# Design review: a nanobody against ribosomal protein L14

The target is ribosomal protein L14 from brown algae (Phaeophyceae), a component of the large ribosomal subunit.

Target sequence: MIQAQTLLKVVDNSGAKLVRCIKIKKGKSSAGVGDIVLVSVKALRPRYGRRVRLKMNKSEVHQGVVVQTRKLHRSKSGVGSCFGCNSVVLITPQEKPLGTRISATLPARLRGLKWAKLIAMARKTV

Starting nanobody (VHH): DVQLQESGGGLVQAGGSLRLSCAASGSISSIFEVGWWRQAPGKEREFVARIRDDGDTKLADSVKGRFTISIDSAENTLALQMNRLKPEDTAVYYCFALDIPSYWGQGTQVTVSS

Modelled complex:
Amino acid sequence: MIQAQTLLKVVDNSGAKLVRCIKIKKGKSSAGVGDIVLVSVKALRPRYGRRVRLKMNKSEVHQGVVVQTRKLHRSKSGVGSCFGCNSVVLITPQEKPLGTRISATLPARLRGLKWAKLIAMARKTV
Amino acid sequence: DVQLQESGGGLVQAGGSLRLSCAASGSISSIFEVGWWRQAPGKEREFVARIRDDGDTKLADSVKGRFTISIDSAENTLALQMNRLKPEDTAVYYCFALDIPSYWGQGTQVTVSS
């Protein structure tokens, strides 16, 4: 369930690692796969090497597309388990990806939700 | 939904000034971030300036010291004061609101002749 204050993993190469959701679409109780959210950068990815592809700083605010949501699964034995993470891809105000590569497996239904470009950037889809 | 309408564009000589305005259908102070982008012929839209609901401002390096962004809460308008204009500032200027989804105006042409 993605709401305000929910932490999200950034799964692109934009430079951000972890973001916090600050706003979801008005009138919704939560954000789902394919939804745009406003996020604030909470952690940056390590910069290994000499090259800075994008200038990314903590506390920056961006839009992001939710690409995975966390689900709790409870087996018949009463053991709870968590499937997936709440994950986001950062975009510009023109709805273009900030990064060039997505390391996560993306839901194929994003292609039908105007996010075909994200699918093209991912290594795998399901 | 937020509707945005730009005004104040036109033709101006280099070194001149223009003031762009953007009227919003909703309260601008309730929007997290509002600002201006521009698009020159054959180029992608580029950031110009933005102002947030806490008063924080940011301007592109190419316009710092020449442009000023402000909100007039009484008029519910966003303004961009553009001074010491250069031919390189020629573009269509778009008002934008950073929300979900982002909202854009139709654009207003600014042409700076030498």

Numbering is sequential along each chain, not by an antibody scheme. The site centres on target strands carrying hydrophobic Ile22, Ile36, Val37, Leu38 and Val61, along with polar Gln63. Bordering it are the lysine-rich stretch from Lys23 to Lys26 and a loop containing Pro93, Gln94 and Glu95.

The starting nanobody meets the strands with CDR3, Phe32 of CDR1 and Arg52 of CDR2, while its framework residues Trp37 and Trp104 rest on the target's Pro93 loop. All structures and binding changes here are computed predictions, not laboratory measurements. Each candidate is compared with the parent sequence, the best design up to that point.

## 1. P101Y

Binder Pro101, in CDR3, only grazes target Gln63 and Glu95. Replacing it with tyrosine is expected to help, and the mutation is carried forward.

Tyr101 lies against target Ile36, and binder Phe32 now reaches target Leu38. The backbone hydrogen bond to target Gln63 passes from binder Asp99 to Ile100, and binder Ser102 bonds to the backbone of target Pro93. Better coverage of the hydrophobic patch may explain the gain.

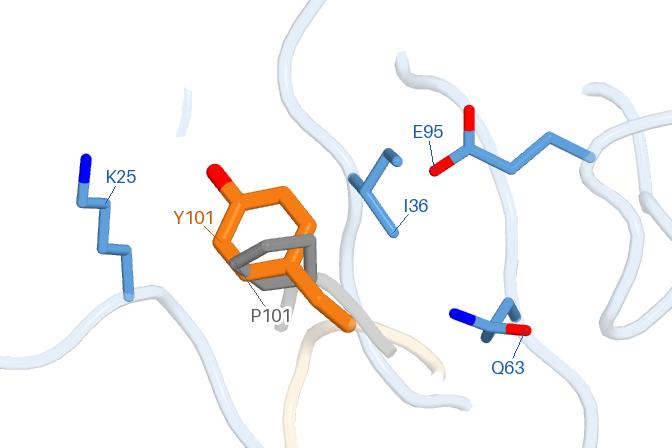
P101Y with target Lys25, Ile36, Gln63 and Glu95, showing the old side chain in gray, the new in orange and target residues in blue. These views use one predicted model apiece and draw its polar contacts as dashes; some don't hold up in repeat predictions, and the text doesn't count them.

## 2. I100P, Y101P and S102M

In CDR3, Ile100 touches target Lys23, Ile24 and Ile36, and its backbone bonds to Gln63. Binder Tyr101 covers target Ile36, while binder Ser102 hydrogen-bonds to target Gln63 and the Pro93 backbone. The candidate is a better predicted binder and becomes the parent sequence.

Pro100 extends its packing to target Val37 and Leu38, Pro101 retains Ile36, and Met102 rests on Pro93 and supplies the backbone bond to Gln63. The backbones of binder Ser30 and Asp99 now bond to target Lys23. Adjacent prolines may stiffen the loop in a fitting shape, though no mutation can be credited alone.

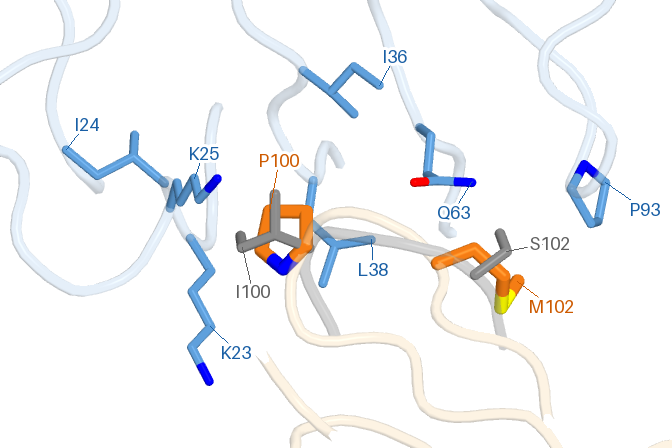
I100P and S102M with target Lys23, Ile24, Ile36, Leu38, Gln63 and Pro93.

## 3. P101F

Phenylalanine replaces binder Pro101, which sits on target Ile36. The predicted effect is strongly negative.

Phe101 still meets Ile36, and binder Pro100 gains a backbone bond to target Gln63, but binder Ser30, Asp99 and Met102 lose their backbone bonds to the target. Since tyrosine is favorable here in the starting loop, context probably matters: beside Pro100, a second proline may keep the backbone aligned.

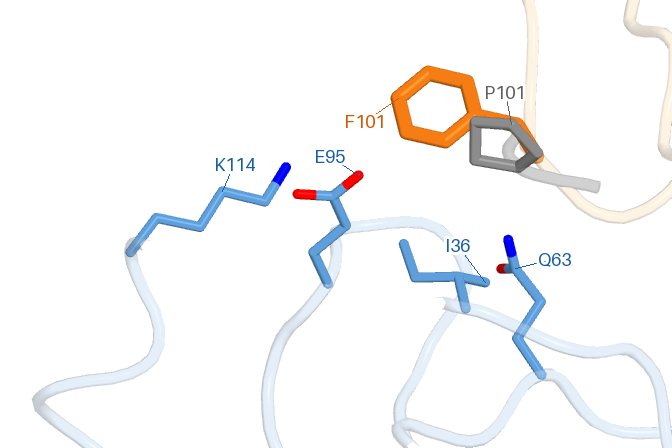
P101F with target Ile36, Gln63, Glu95 and Lys114.

## 4. S30D, L98T and D99N

Binder Ser30 (CDR1) and Asp99 (CDR3) bond to target Lys23 through their backbones, with Asp99 adding a salt bridge. Binder Leu98 lies against target Leu38 and Gln63. Together the mutations are expected to hurt badly.

No reliable binding pose emerges. The shorter, more polar threonine may leave target Leu38 poorly covered, but the individual effects cannot be separated.

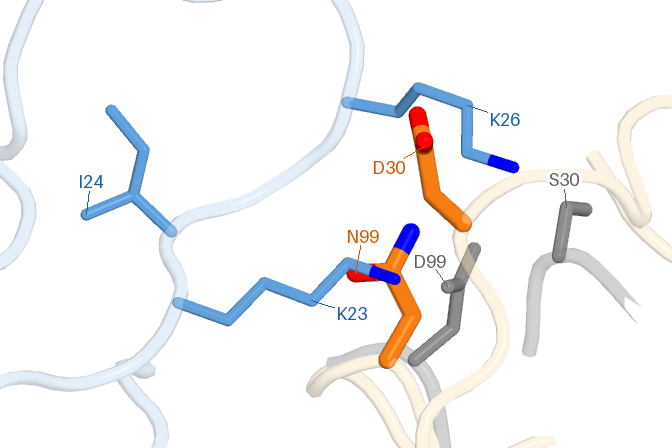
S30D and D99N, overlaid on the parent's pose, with target Lys23, Ile24 and Lys26.

## 5. R52Y

Arg52 of CDR2 leans on target Val61. With tyrosine there, the nanobody is a much poorer predicted binder.

Its placement on the target becomes uncertain. A rigid ring may not fit where the flexible arginine does, although so modest a contact hardly explains the size of the drop.

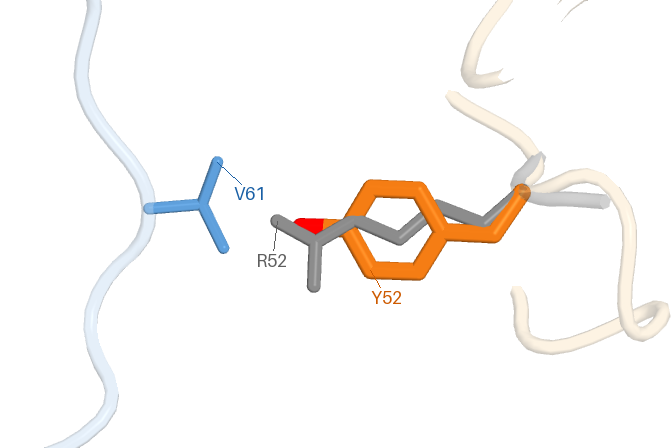
R52Y, overlaid on the parent's pose, with target Val61.

## 6. P100E

Binder Pro100 nestles among target Lys23, Ile24, Ile36, Val37 and Leu38. Glutamate has a large negative predicted effect.

The complex has no dependable arrangement. Despite the nearby lysines, the mutation probably pushes a charge onto hydrophobic surface, and it also removes proline's restraint on the backbone.

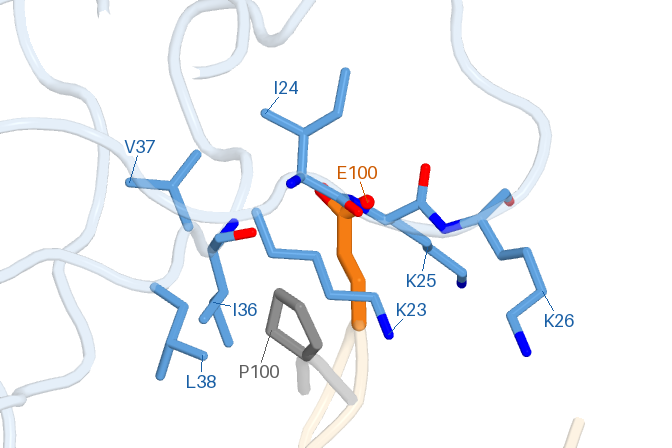
P100E, overlaid on the parent's pose, with target Lys23 to Lys26 and Ile36 to Leu38.

## 7. P100L

Leucine takes the place of binder Pro100 on the same largely hydrophobic patch. This mutation is expected to hurt considerably.

Leu100 touches the same target residues, but binder Ser30 and Asp99 lose their backbone bonds to target Lys23, and binder Pro101 leaves target Ile36. Hydrophobicity seems insufficient, and proline's compact ring probably also positions its neighbours.

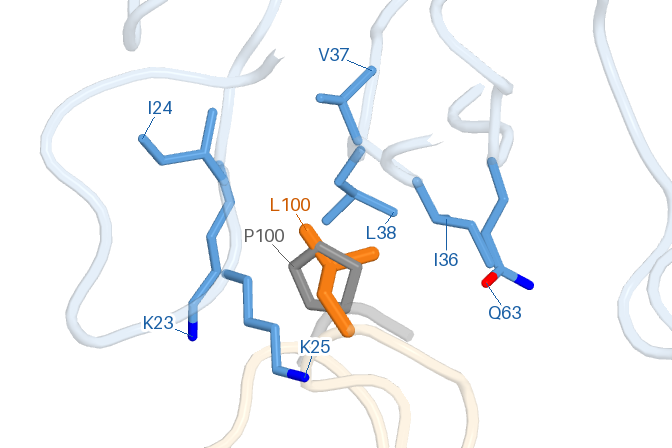
P100L with target Lys23, Ile24, Ile36, Val37 and Leu38.

## 8. P100R, P101R and M102E

Binder Pro100 and Pro101 cover the patch around target Ile36, while binder Met102 touches target Pro93 and bonds to Gln63. Charging all three positions gives a far poorer predicted binder.

No trustworthy pose remains. Loss of loop rigidity and the cost of burying charges are both plausible causes.

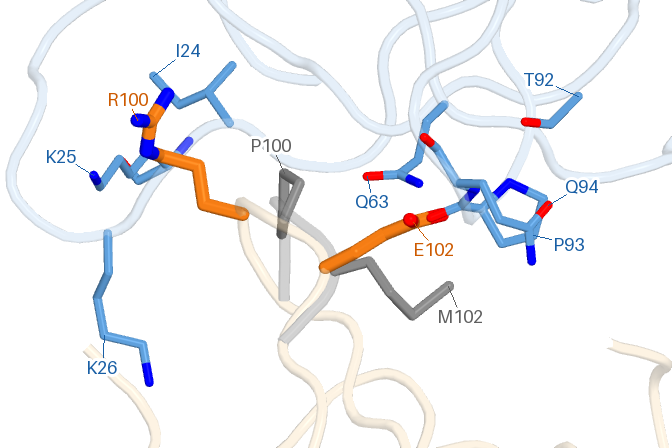
P100R and M102E, overlaid on the parent's pose, with target Ile24, Lys25, Gln63 and Pro93.

## 9. F32Y

This mutation adds a hydroxyl to CDR1's Phe32, which contacts target Ile22, Leu38 and Val61. Predicted binding is essentially unchanged, and the parent sequence stays.

Tyr32 keeps Leu38 and Val61 but gives up Ile22, and binder Arg52 loses its contact with Val61. The packing that either ring provides appears sufficient.

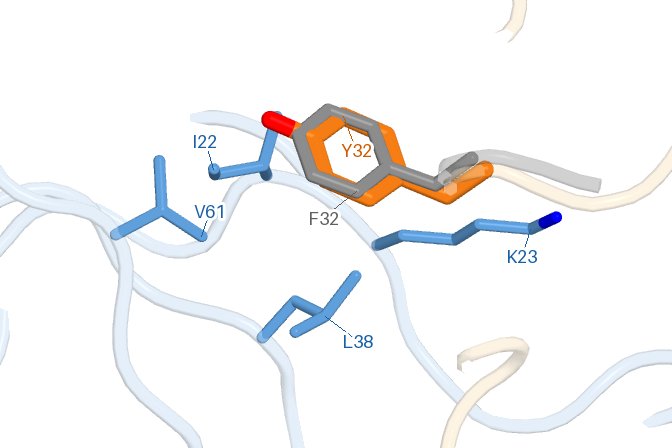
F32Y with target Ile22, Lys23, Leu38 and Val61.

## 10. D99E

Binder Asp99 holds target Lys23 by a salt bridge and a backbone hydrogen bond. Lengthening it to glutamate has a neutral predicted effect, and the mutation is not kept.

Glu99 merely brushes target Lys23, Lys26 and Leu38. The specific bonds therefore seem dispensable, perhaps because a negative charge remains near the lysines.

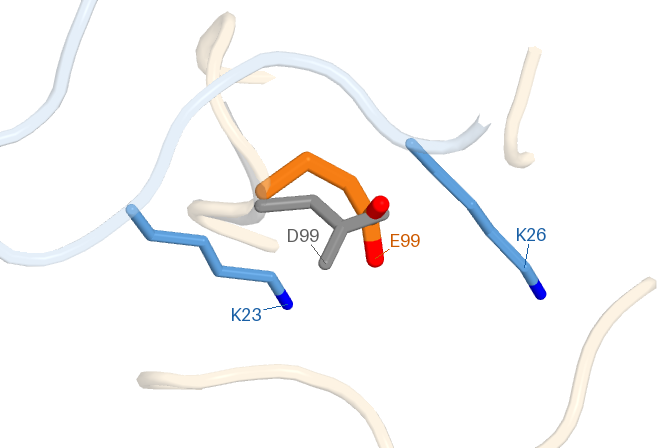
D99E with target Lys23 and Lys26.

## 11. R52S, D99K and Y103S

Binder Arg52 contacts target Val61, while in CDR3 Asp99 pairs with target Lys23 and Tyr103 skims target Lys25. The combined predicted effect is sharply negative.

The nanobody finds no well-defined position. Lys99 may repel the target's lysines, but either serine could also contribute.

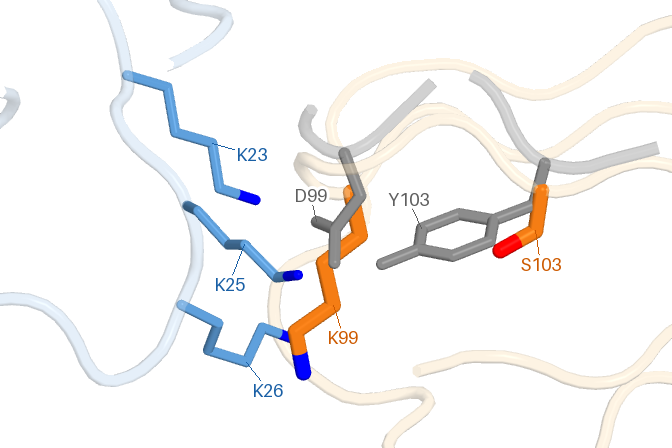
D99K and Y103S, overlaid on the parent's pose, with target Lys23, Lys25 and Lys26.

## 12. M102T

Binder Met102 rests on target Pro93 and bonds through its backbone to target Gln63. Threonine is expected to help, and this candidate becomes the parent sequence.

Thr102 preserves those interactions and adds a side-chain hydrogen bond to Gln63, although binder Pro100 slips off target Ile36. Threonine probably suits this mixed surface by offering a hydroxyl to the amide while keeping some nonpolar bulk for the proline.

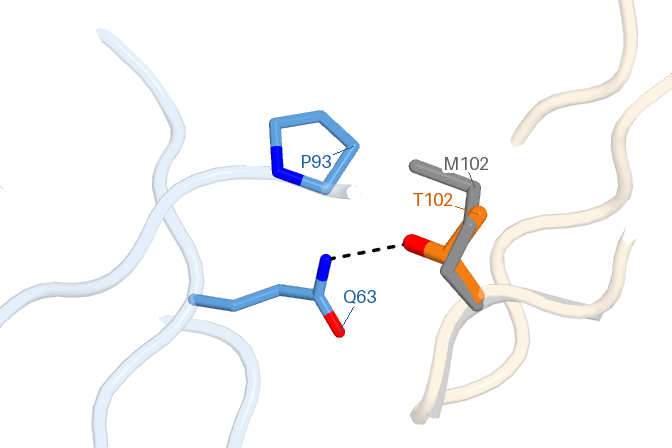
M102T with target Gln63 and Pro93.

## 13. L98R

In CDR3, Leu98 lies against target Leu38 and Gln63. The arginine variant is a much poorer predicted binder.

It cannot be placed on the target with confidence. A long, charged side chain is likely a poor match for the nonpolar surface at Leu38.

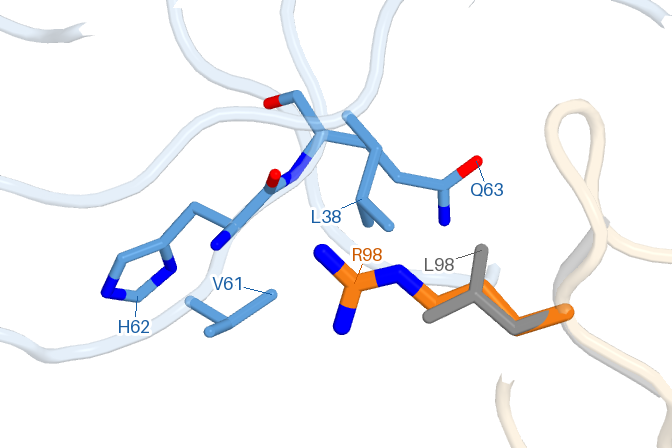
L98R, overlaid on the parent's pose, with target Leu38, Val61, His62 and Gln63.

## 14. Y103W

Binder Tyr103 makes only glancing contact with target Lys25. Tryptophan is expected neither to help nor to hurt, so tyrosine stays.

Trp103 has no persistent target contact. Binder Pro100 regains target Ile36, while binder Asp1, Ser30 and Asp99 lose polar links to target Lys25, Lys26 and Lys23, respectively. These shifts may offset each other or simply matter little.

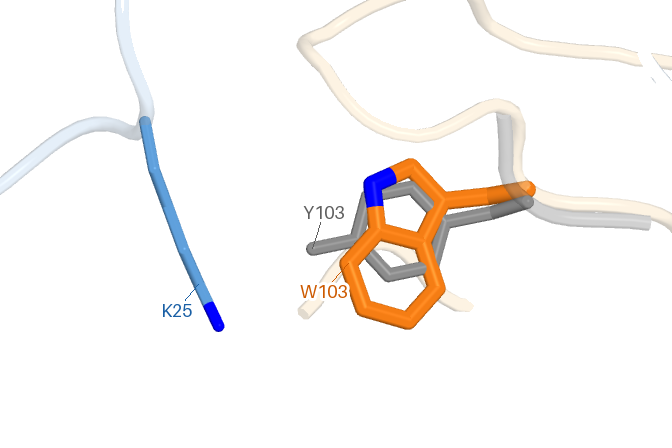
Y103W with target Lys25.

## 15. F32V, L98H and P100E

Binder Phe32, Leu98 and Pro100 converge on target Leu38 and cover its surroundings, including Ile22, Val37 and Val61. The predicted effect of changing them together is strongly negative.

No convincing complex forms in the prediction, plausibly because much of the hydrophobic contact is removed. P100E is damaging alone in candidate 6, so little can be inferred about the other mutations.

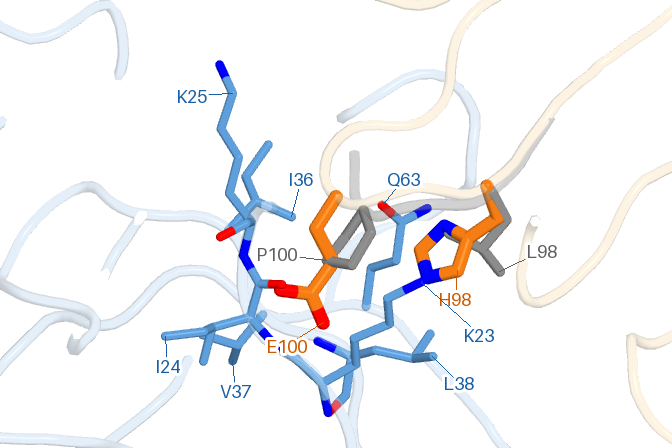
P100E and L98H, overlaid on the parent's pose, with target Lys23, Ile24, Val37, Leu38 and Gln63.

## 16. I31E

Ile31 of CDR1 scarcely reaches target Lys23. Glutamate here is expected to hurt severely.

The pose becomes unreliable, which the direct contacts do not explain. Ile31 might support the shape of CDR1 and thereby position binder Ser30 and Phe32.

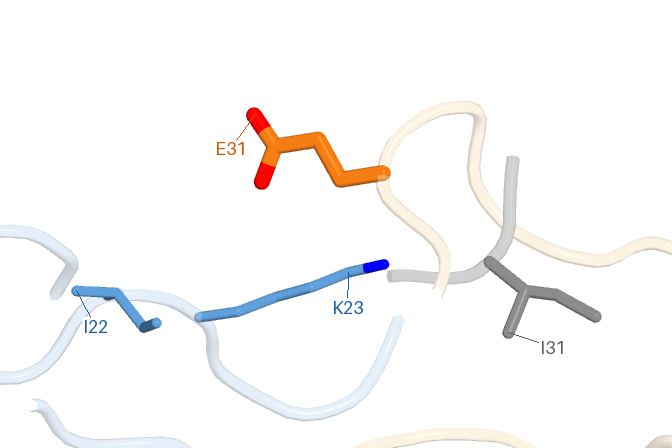
I31E, overlaid on the parent's pose, with target Ile22 and Lys23.

## 17. F32Y, E33R and P100G

Binder Phe32 covers target Ile22, Leu38 and Val61, and its CDR1 neighbour Glu33 has no lasting target contact. Binder Pro100 touches target Lys23, Ile24, Val37 and Leu38. This candidate is a far poorer predicted binder.

Its binding geometry is unresolved. F32Y alone is neutral in candidate 9, so suspicion falls on glycine's flexibility and lost packing, the charge reversal at position 33, or both.

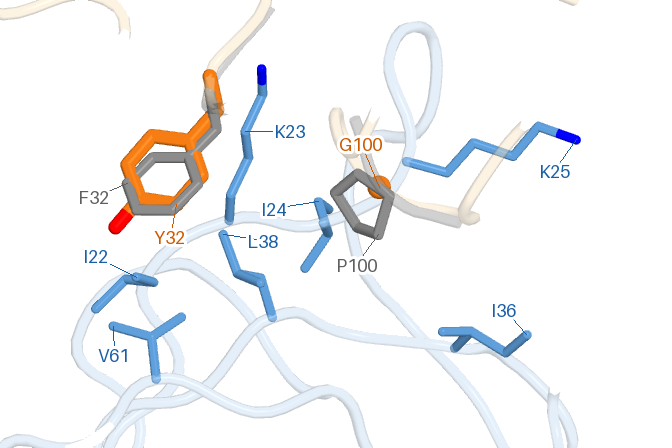
P100G and F32Y, overlaid on the parent's pose, with target Ile22, Lys23, Ile24, Leu38 and Val61.

## The resulting design

Candidate 12 is the best overall and a far better predicted binder than the start. Its net mutations are I100P and S102T, with position 101 back at proline, and its interface is modelled with confidence.

Final sequence: DVQLQESGGGLVQAGGSLRLSCAASGSISSIFEVGWWRQAPGKEREFVARIRDDGDTKLADSVKGRFTISIDSAENTLALQMNRLKPEDTAVYYCFALDPPTYWGQGTQVTVSS

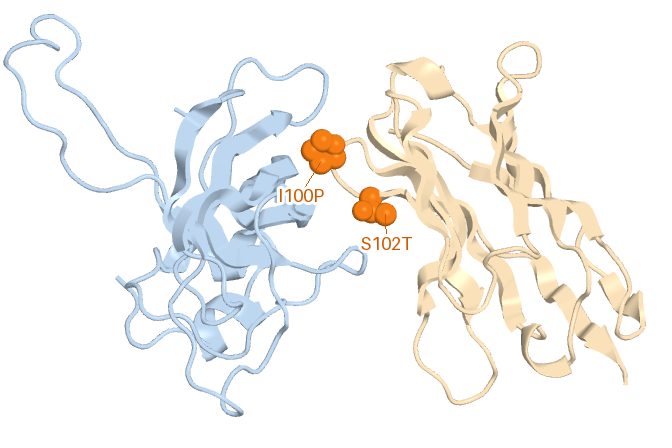
The final complex, with the target in pale blue, the binder in pale orange and side chains that differ from the start as orange spheres.

## What this target wants from a binder

The predictions favor a compact, largely nonpolar CDR3 over the target's strands: Leu98 on target Leu38, Pro100 against target Lys23, Ile24, Val37 and Leu38, and Pro101 on target Ile36. At binder position 102 they prefer threonine, which hydrogen-bonds to target Gln63 while touching Pro93.

Around this core, the favored binder has phenylalanine or tyrosine at position 32, Arg52 on target Val61, and aspartate or glutamate at position 99 near the target's lysines. Framework Trp37 and Trp104 cover target Pro93, though neither is tested by mutation.

The predictions argue against charged residues on the hydrophobic patch, as in L98R and P100E, and against exchanging either paired proline for a larger hydrophobic residue. They also disfavor R52Y and I31E, a reminder that a residue with little target contact is not necessarily free to change.